Interviewer: The target is an ABM domain-containing protein from Actinomycetota: MDTIGFIAPLLPGKTETDRVAMTSCWRGERKEAYERSRRRLGITREAVFIQPTPNGDVAVVYWEADDVGAALKGMAASDDPFDEWFRDHVREVHGVNLEDGFPPPEQVMDFRAS

The starting nanobody, numbered sequentially, is: QVQLQESGGGLVQAGGSLRLTCALSERIDSRYYLGWFRQPPGKEREFVASLFVRDGSTHYTDSVKGRFTISRDNAENTLYLQMNSLKTEDTAVYYCAATRLDYDFLGYNKTYWGQGTQVTVSS

Structure prediction before any mutation:
Amino acid sequence: MDTIGFIAPLLPGKTETDRVAMTSCWRGERKEAYERSRRRLGITREAVFIQPTPNGDVAVVYWEADDVGAALKGMAASDDPFDEWFRDHVREVHGVNLEDGFPPPEQVMDFRAS
Amino acid sequence: QVQLQESGGGLVQAGGSLRLTCALSERIDSRYYLGWFRQPPGKEREFVASLFVRDGSTHYTDSVKGRFTISRDNAENTLYLQMNSLKTEDTAVYYCAATRLDYDFLGYNKTYWGQGTQVTVSS
Repeated sequence: MDTIGFIAPLLPGKTETDRVAMTSCWRGERKEAYERSRRRLGITREAVFIQPTPNGDVAVVYWEADDVGAALKGMAASDDPFDEWFRDHVREVHGVNLEDGFPPPEQVMDFRAS
Repeated sequence: QVQLQESGGGLVQAGGSLRLTCALSERIDSRYYLGWFRQPPGKEREFVASLFVRDGSTHYTDSVKGRFTISRDNAENTLYLQMNSLKTEDTAVYYCAATRLDYDFLGYNKTYWGQGTQVTVSS
């Protein structure tokens, strides 16, 4: 069991686009393709929050996965149509390429009550 | 330190056209995300259109798709918004913006804004 938490600032004007896209994966028309992608990648939990800040909105992302590194690599390299759409979505709303990676956050605490 | 200056606003009849121009003070490169935003009377600033310099891709808010076109001229360091089939609800102060994508997603997106140009669409 691996975990990762990170932030991804939203470009100006892209918050609604991201909210609609994430909702479509959670409980809309992309749900089945999304779930299939995440199961294949070994991602067992994905939670996304949108946090307003004085400098713009930020997506806050949390994963639980079998292997976070493998999941990131697989997501970046996949030719699955959902994963291609997802990389394009990330490029549109965050202005980054998933393929380029990012500095890994440091985990400084992990408590689980059960 | 990018300075942006909008021009081309004014009064226009519904159904008409306007072309907004945004002059940038320095050469932009592939790291820039360029955009047009607007603030209708009594409302918050809202997204209109964007352009990624790296690949030339464009995106539009739904209410302007098919009517507005964002473009740029690299030689002139100029961003444009071509506005066709204007409607009274397009009345707003229009702002251009340039965001530098520094690959630091920890919140360091530097966005530079123009001072705005008024567009008024009469019926």

Designer: Every structure and binding outcome here is computed, not measured.

Interviewer: Binder Leu106, in CDR3, rests against target Ile7. Would L106P be a gain or a loss for binding?

Designer: A predicted loss, with no reliable binding pose. Proline may restrict the loop's backbone.

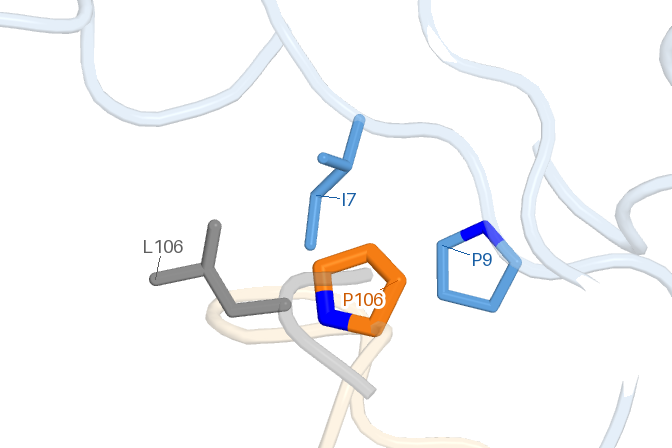
L106P near target Ile7 and Pro9, with the old side chain gray, the new one orange and target residues blue. These views use one predicted model apiece and draw its polar contacts as dashes; the text counts only contacts that most of the models share.

Interviewer: Binder Tyr33, in CDR1, touches target Leu11, Pro12 and Lys14 and hydrogen-bonds to Pro12's backbone. Is binding better with Y33I?

Designer: No, it is predicted to be worse, and the placement becomes uncertain. Isoleucine probably cannot replace the ring's broad surface.

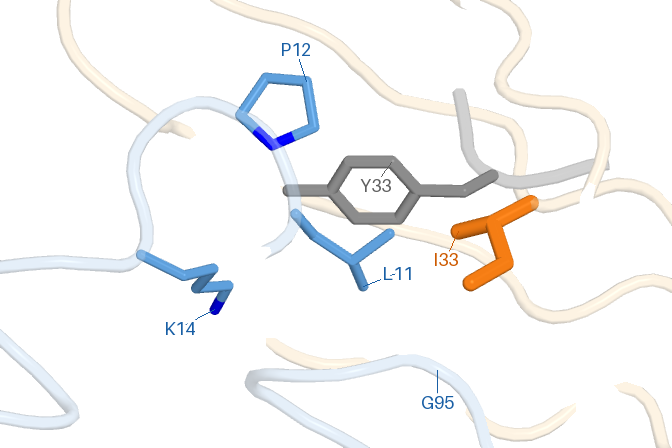
Y33I with target Leu11, Pro12, Lys14 and Gly95.

Interviewer: Binder Thr99, in CDR3, grazes target Leu11 and Pro12. Does T99Y improve binding?

Designer: No, it makes predicted binding far worse. No convincing complex forms, perhaps because tyrosine lacks room.

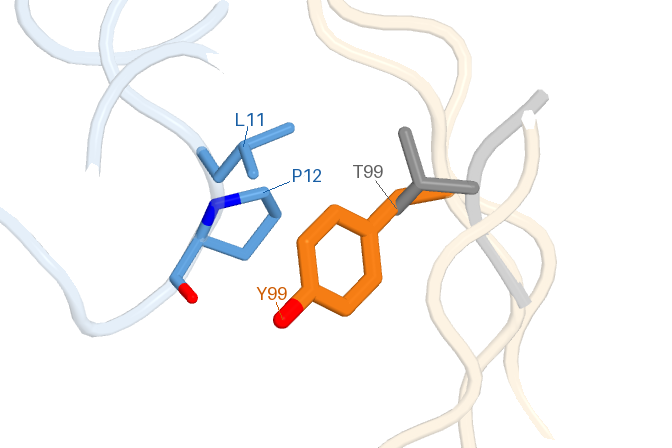
T99Y overlaid on the reference pose, beside target Leu11 and Pro12.

Interviewer: Take Y33W, L101G, N109H and T111I together. Besides Tyr33's contacts, CDR3's Leu101 meets target Gly95, Asn109 brushes target Leu11, and Thr111 meets target Pro12. Gain or loss?

Designer: A large predicted loss, without a dependable pose. No single mutation can take the blame.

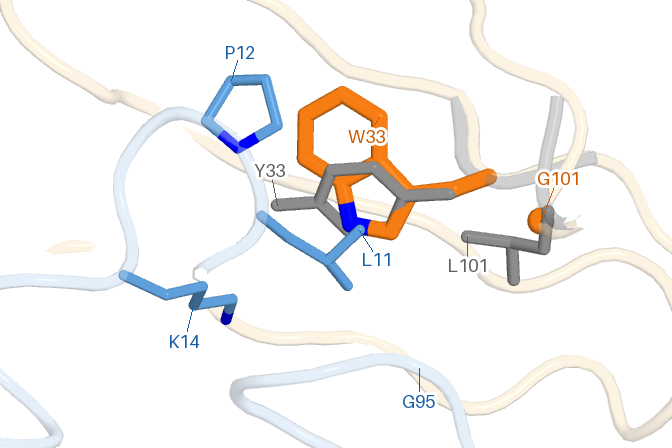
Y33W and L101G overlaid on the reference pose, with target Leu11, Pro12, Lys14 and Gly95.

Interviewer: Does the nanobody bind better with Y33P, replacing the aromatic ring against target Pro12?

Designer: No, far worse in the prediction, with no settled placement. Proline likely sacrifices the packing and may distort CDR1.

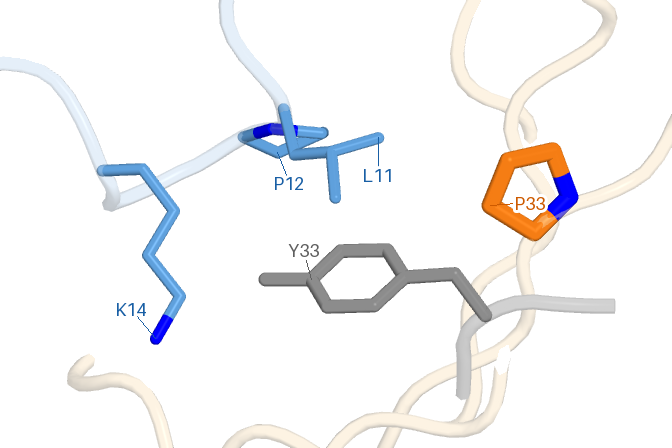
Y33P with target Leu11, Pro12 and Lys14.

Interviewer: Binder Tyr108, in CDR3, has no consistent target contact. Does Y108F improve binding?

Designer: Yes, predicted binding improves, and this design replaces the start as the reference. Phe108 packs against target Pro9, Asn55 and Val58. Binder Leu106 gains target Phe6 and Ala8, while binder Phe105 trades target Phe102 for Pro103. Shedding the hydroxyl probably helps the ring settle on a largely nonpolar patch.

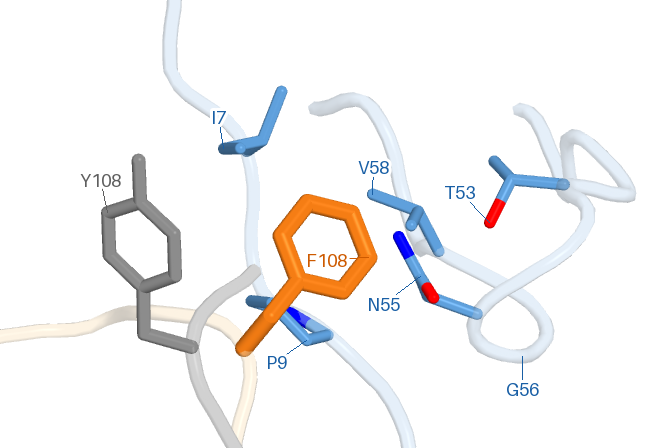
Y108F with target Pro9, Thr53, Asn55 and Val58.

Interviewer: Would Y33W alone, enlarging the ring against target Leu11, Pro12 and Lys14, be a gain or a loss?

Designer: A computed loss. Trp33 keeps Leu11 and Pro12 but loses Lys14 and the backbone hydrogen bond, and binder Ser50 loses its bond to Lys14. New contacts elsewhere, including a salt bridge from binder Arg54 to target Asp100, apparently do not compensate.

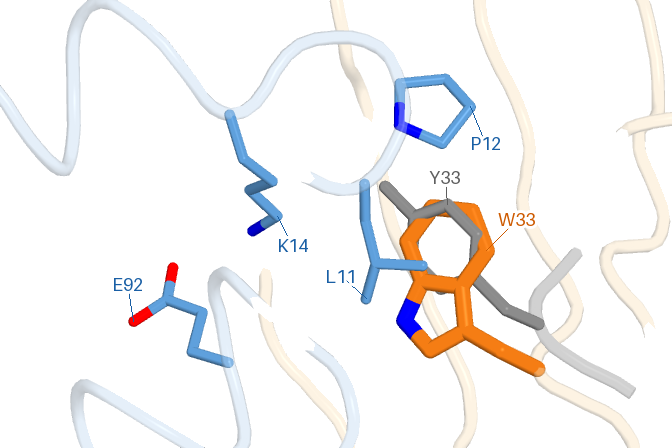
Y33W with target Leu11, Pro12, Lys14 and Glu92.

Interviewer: Now combine Y33W with R54Q, F105Y and G107K. CDR2's Arg54 skims target Asn97; in CDR3, Phe105 lies on target Pro103 and Gly107 grazes target Pro9. Is binding better?

Designer: Yes, it is predicted to be better, and all four mutations enter the reference. Gln54 hydrogen-bonds to target Arg91 and Asn97, while binder Asp55 forms a salt bridge with Arg91. Trp33 packs as it does alone, and Tyr105 and Lys107 keep their predecessors' contacts. Removing a positive charge near Arg91 may help, but the credit cannot be assigned to one mutation.

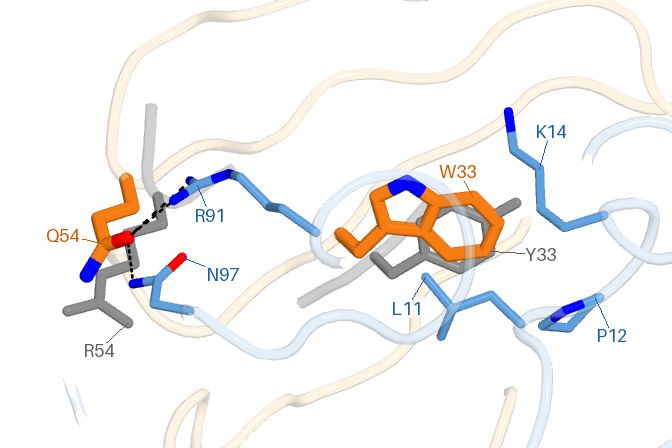
Y33W and R54Q with target Leu11, Pro12, Lys14, Arg91 and Asn97.

Interviewer: Binder Tyr103, in CDR3, lies against target Asn97, and their backbones hydrogen-bond. Does Y103R improve binding?

Designer: No, modelled binding is far worse. Arg103 finds no lasting partner, and binder Leu106 leaves target Phe6 and Ala8. The ring may help position the whole loop.

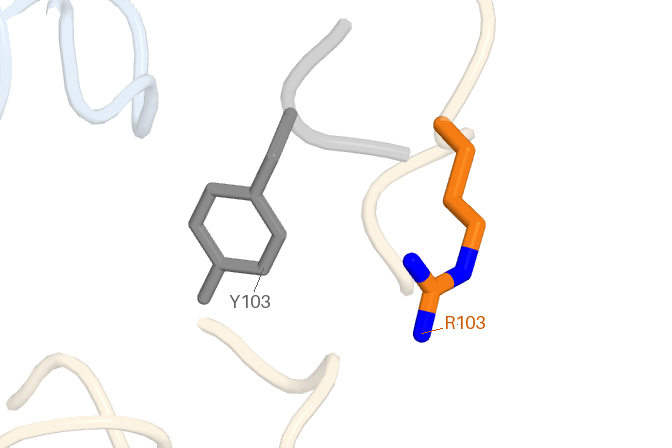
Y103R, with the reference binder overlaid on the new pose.

Interviewer: Binder Leu106 now touches target Phe6, Ala8, Val96 and Phe102. Would L106R be a gain or a loss?

Designer: A predicted loss. Arg106 lies against target Pro103 instead, and binder Gln54 and Tyr103 lose target Asn97. The hydrophobic pocket probably disfavors a charge.

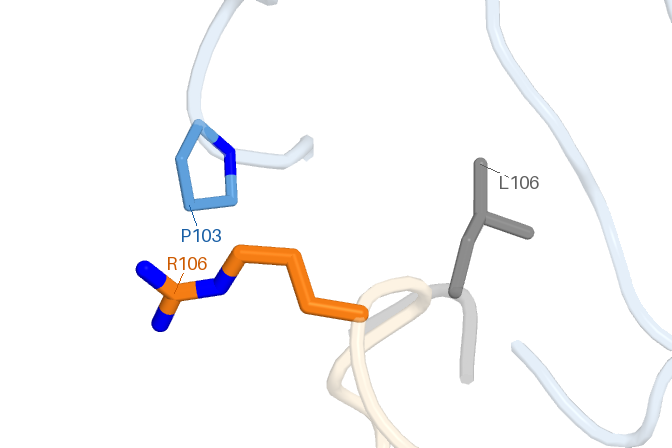
L106R near target Pro103, with the reference binder overlaid on the new pose.

Interviewer: Binder Gln54 hydrogen-bonds to target Arg91 and Asn97. Is binding better with Q54L?

Designer: No, it is predicted to be about the same, so Gln54 stays. Leucine only brushes Asn97, suggesting those hydrogen bonds add little.

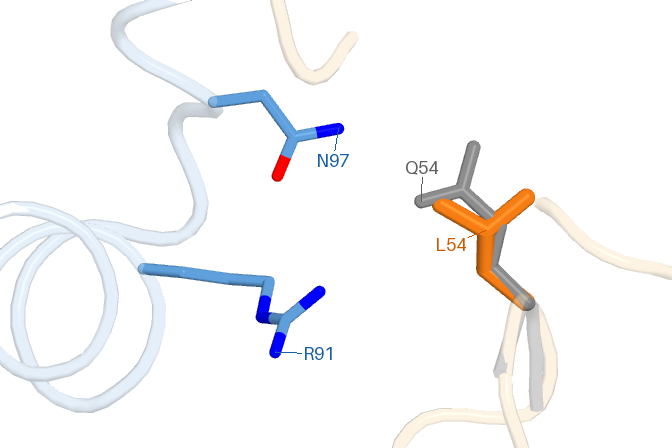
Q54L with target Arg91 and Asn97.

Interviewer: Does L106I, reshaping the leucine in that hydrophobic pocket, improve binding?

Designer: No, it is roughly neutral in the prediction, and leucine stays. Ile106 keeps target Phe6 and Phe102 but loses Ala8 and Val96, while binder Phe108 gains target Ile7. Similar nonpolar bulk seems to suffice.

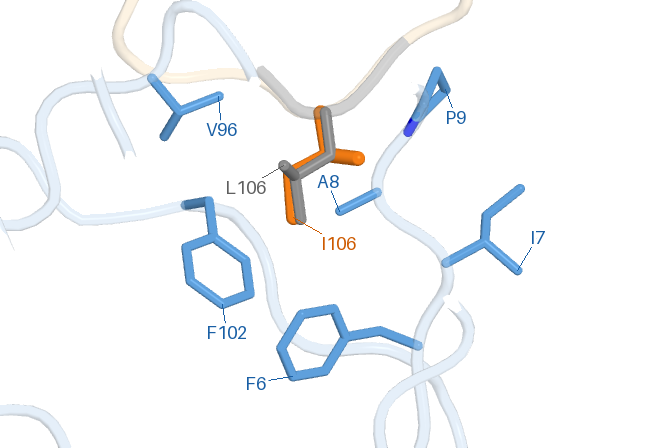
L106I with target Phe6, Ala8, Val96 and Phe102.

Interviewer: Binder Thr111 sits against target Pro12. Is T111N a gain or a loss?

Designer: A large computed loss, leaving the pose uncertain. Threonine's methyl group and branched shape may provide a fit that the more polar asparagine cannot.

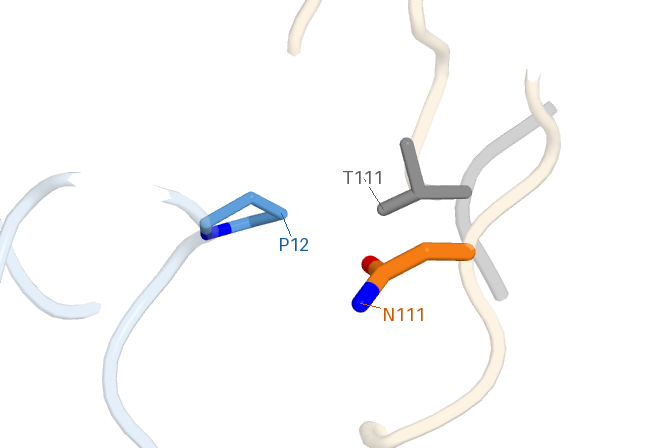
T111N beside target Pro12.

Interviewer: CDR2's Phe52 touches target Arg91, Glu92 and Gly95. Is binding better with F52G, L101G, F108V and N109S, which also alter side chains facing target Gly95, Pro9 and Leu11?

Designer: No, it is expected to be far worse, and no trustworthy pose emerges. Shrinking them all probably strips away too much packing, though their effects cannot be separated.

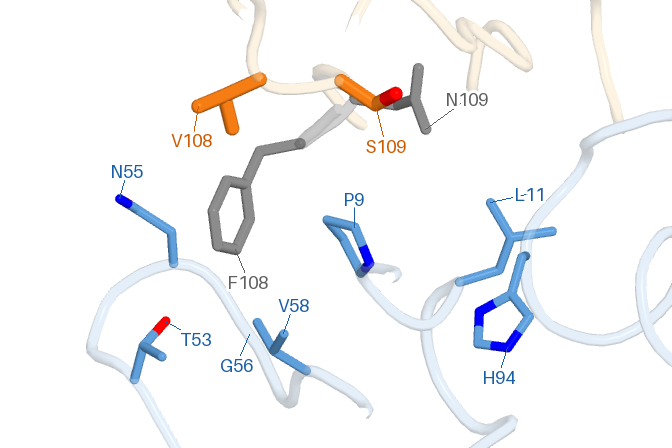
F108V and N109S overlaid on the reference pose, with target Pro9, Leu11, Asn55 and Val58.

Interviewer: Binder Phe108 contacts target Pro9, Asn55 and Val58. Does reverting it with F108Y improve binding?

Designer: No, it makes predicted binding worse. Tyr108 keeps those contacts and adds a hydrogen bond to target Thr53, but binder Gln54 and Tyr103 lose target Asn97. Accommodating the hydroxyl may shift the loop.

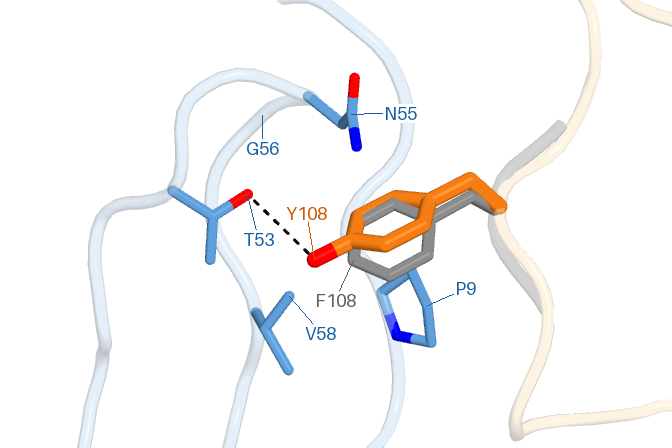
F108Y with target Pro9, Thr53, Asn55 and Val58.

Interviewer: Would L106A, shortening the leucine against target Phe6 and Phe102, be a gain or a loss?

Designer: A modelled loss. Ala106 merely grazes target Ile7. Binder Tyr105 picks up target Phe6, Val96 and Phe102, but hydrogen bonds to target Asn97 disappear. Alanine seems too small for the pocket.

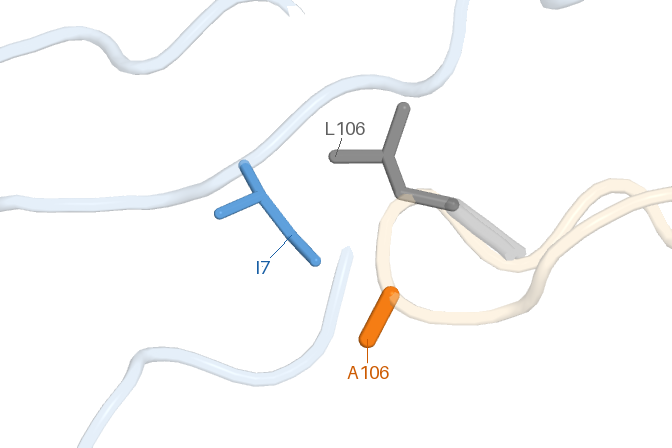
L106A near target Ile7, with the reference binder overlaid on the new pose.

Interviewer: Binder Leu101 covers target Gly95. Does the nanobody bind better with L101V?

Designer: No, it is predicted to bind far worse, with no clear placement. Glycine leaves its backbone exposed for close packing, and the shorter valine may not reach it.

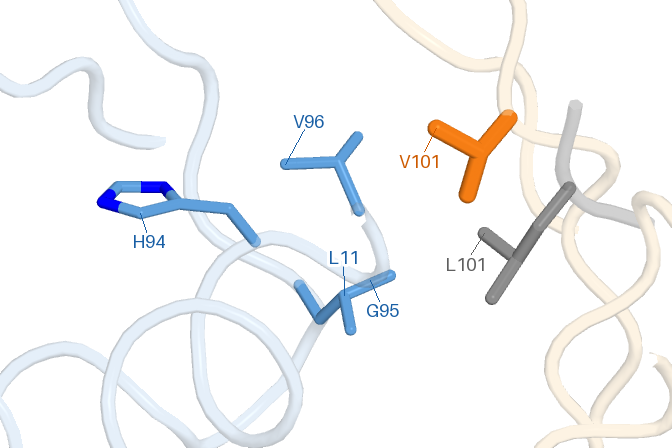
L101V with target Leu11, His94, Gly95 and Val96.

Interviewer: Binder Lys107 only skims target Pro9. Does K107N improve binding?

Designer: No, computed binding worsens. Asn107 has no steady partner, and binder Gln54 and Tyr103 lose target Asn97. Lysine's own slight contact does not explain this.

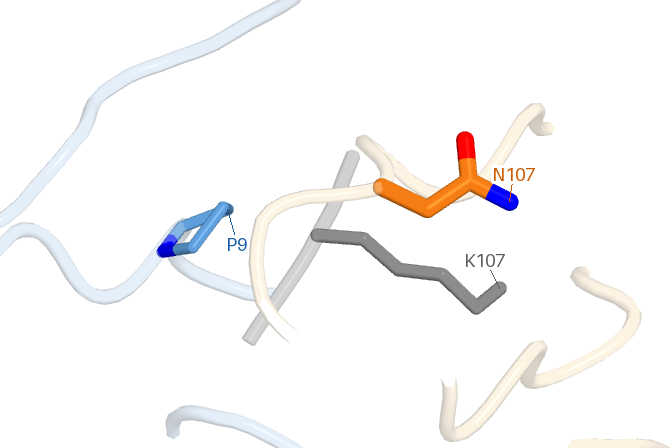
K107N beside target Pro9.

Interviewer: Would L106F, replacing the leucine among target Phe6, Ala8, Val96 and Phe102, be a gain or a loss?

Designer: A predicted gain, so it joins the reference. Phe106 keeps those contacts and also reaches target Val90 and His94. The larger ring probably fills the pocket more completely.

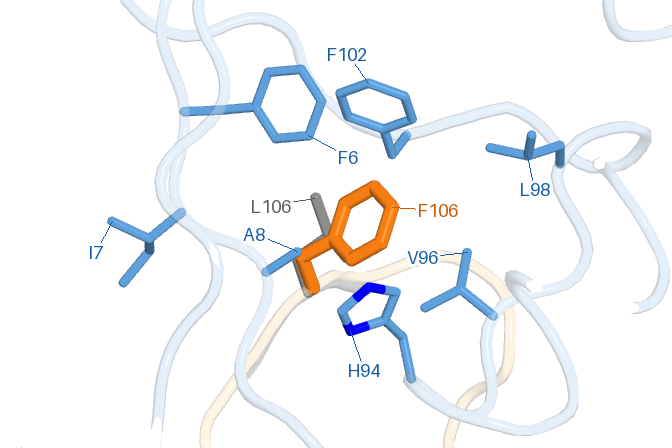
L106F with target Phe6, Ala8, His94, Val96 and Phe102.

Interviewer: Which design is best overall?

Designer: The one carrying Y33W, R54Q, F105Y, L106F, G107K and Y108F, predicted to bind far better than the start: QVQLQESGGGLVQAGGSLRLTCALSERIDSRYWLGWFRQPPGKEREFVASLFVQDGSTHYTDSVKGRFTISRDNAENTLYLQMNSLKTEDTAVYYCAATRLDYDYFKFNKTYWGQGTQVTVSS

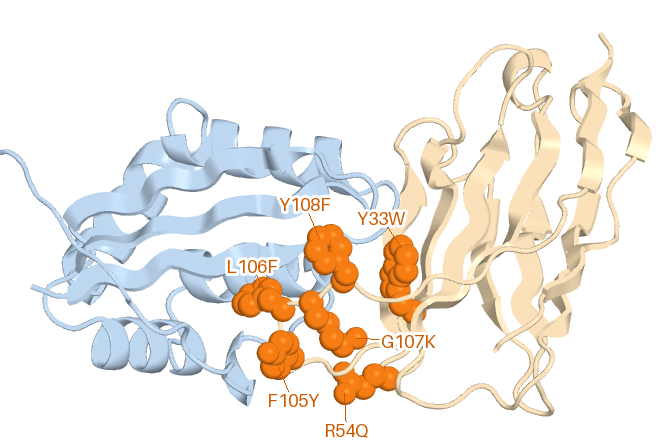
The final complex, target pale blue and binder pale orange, with side chains that differ from the start as orange spheres.

Interviewer: What does this target want from a binder?

Designer: The predictions favor nonpolar rings in CDR3: Phe106 in the pocket around target Phe6, Val96 and Phe102, and Phe108 against target Pro9 and Val58. They favor keeping binder Leu101 on target Gly95, Tyr103 on target Asn97 and Thr111 on target Pro12. Binder position 33 suits an aromatic against target Leu11 and Pro12, though tryptophan comes out ahead only alongside other mutations. In CDR2, Phe52 and Asp55 engage target Arg91, while position 54 accepts glutamine or leucine.

They disfavor proline, alanine or arginine at binder position 106, a hydroxyl on the ring at 108, tyrosine at 99 and asparagine at 107. Even modest substitutions at 101 and 111 carry large predicted costs, so preserving close packing appears more useful than adding hydrogen bonds.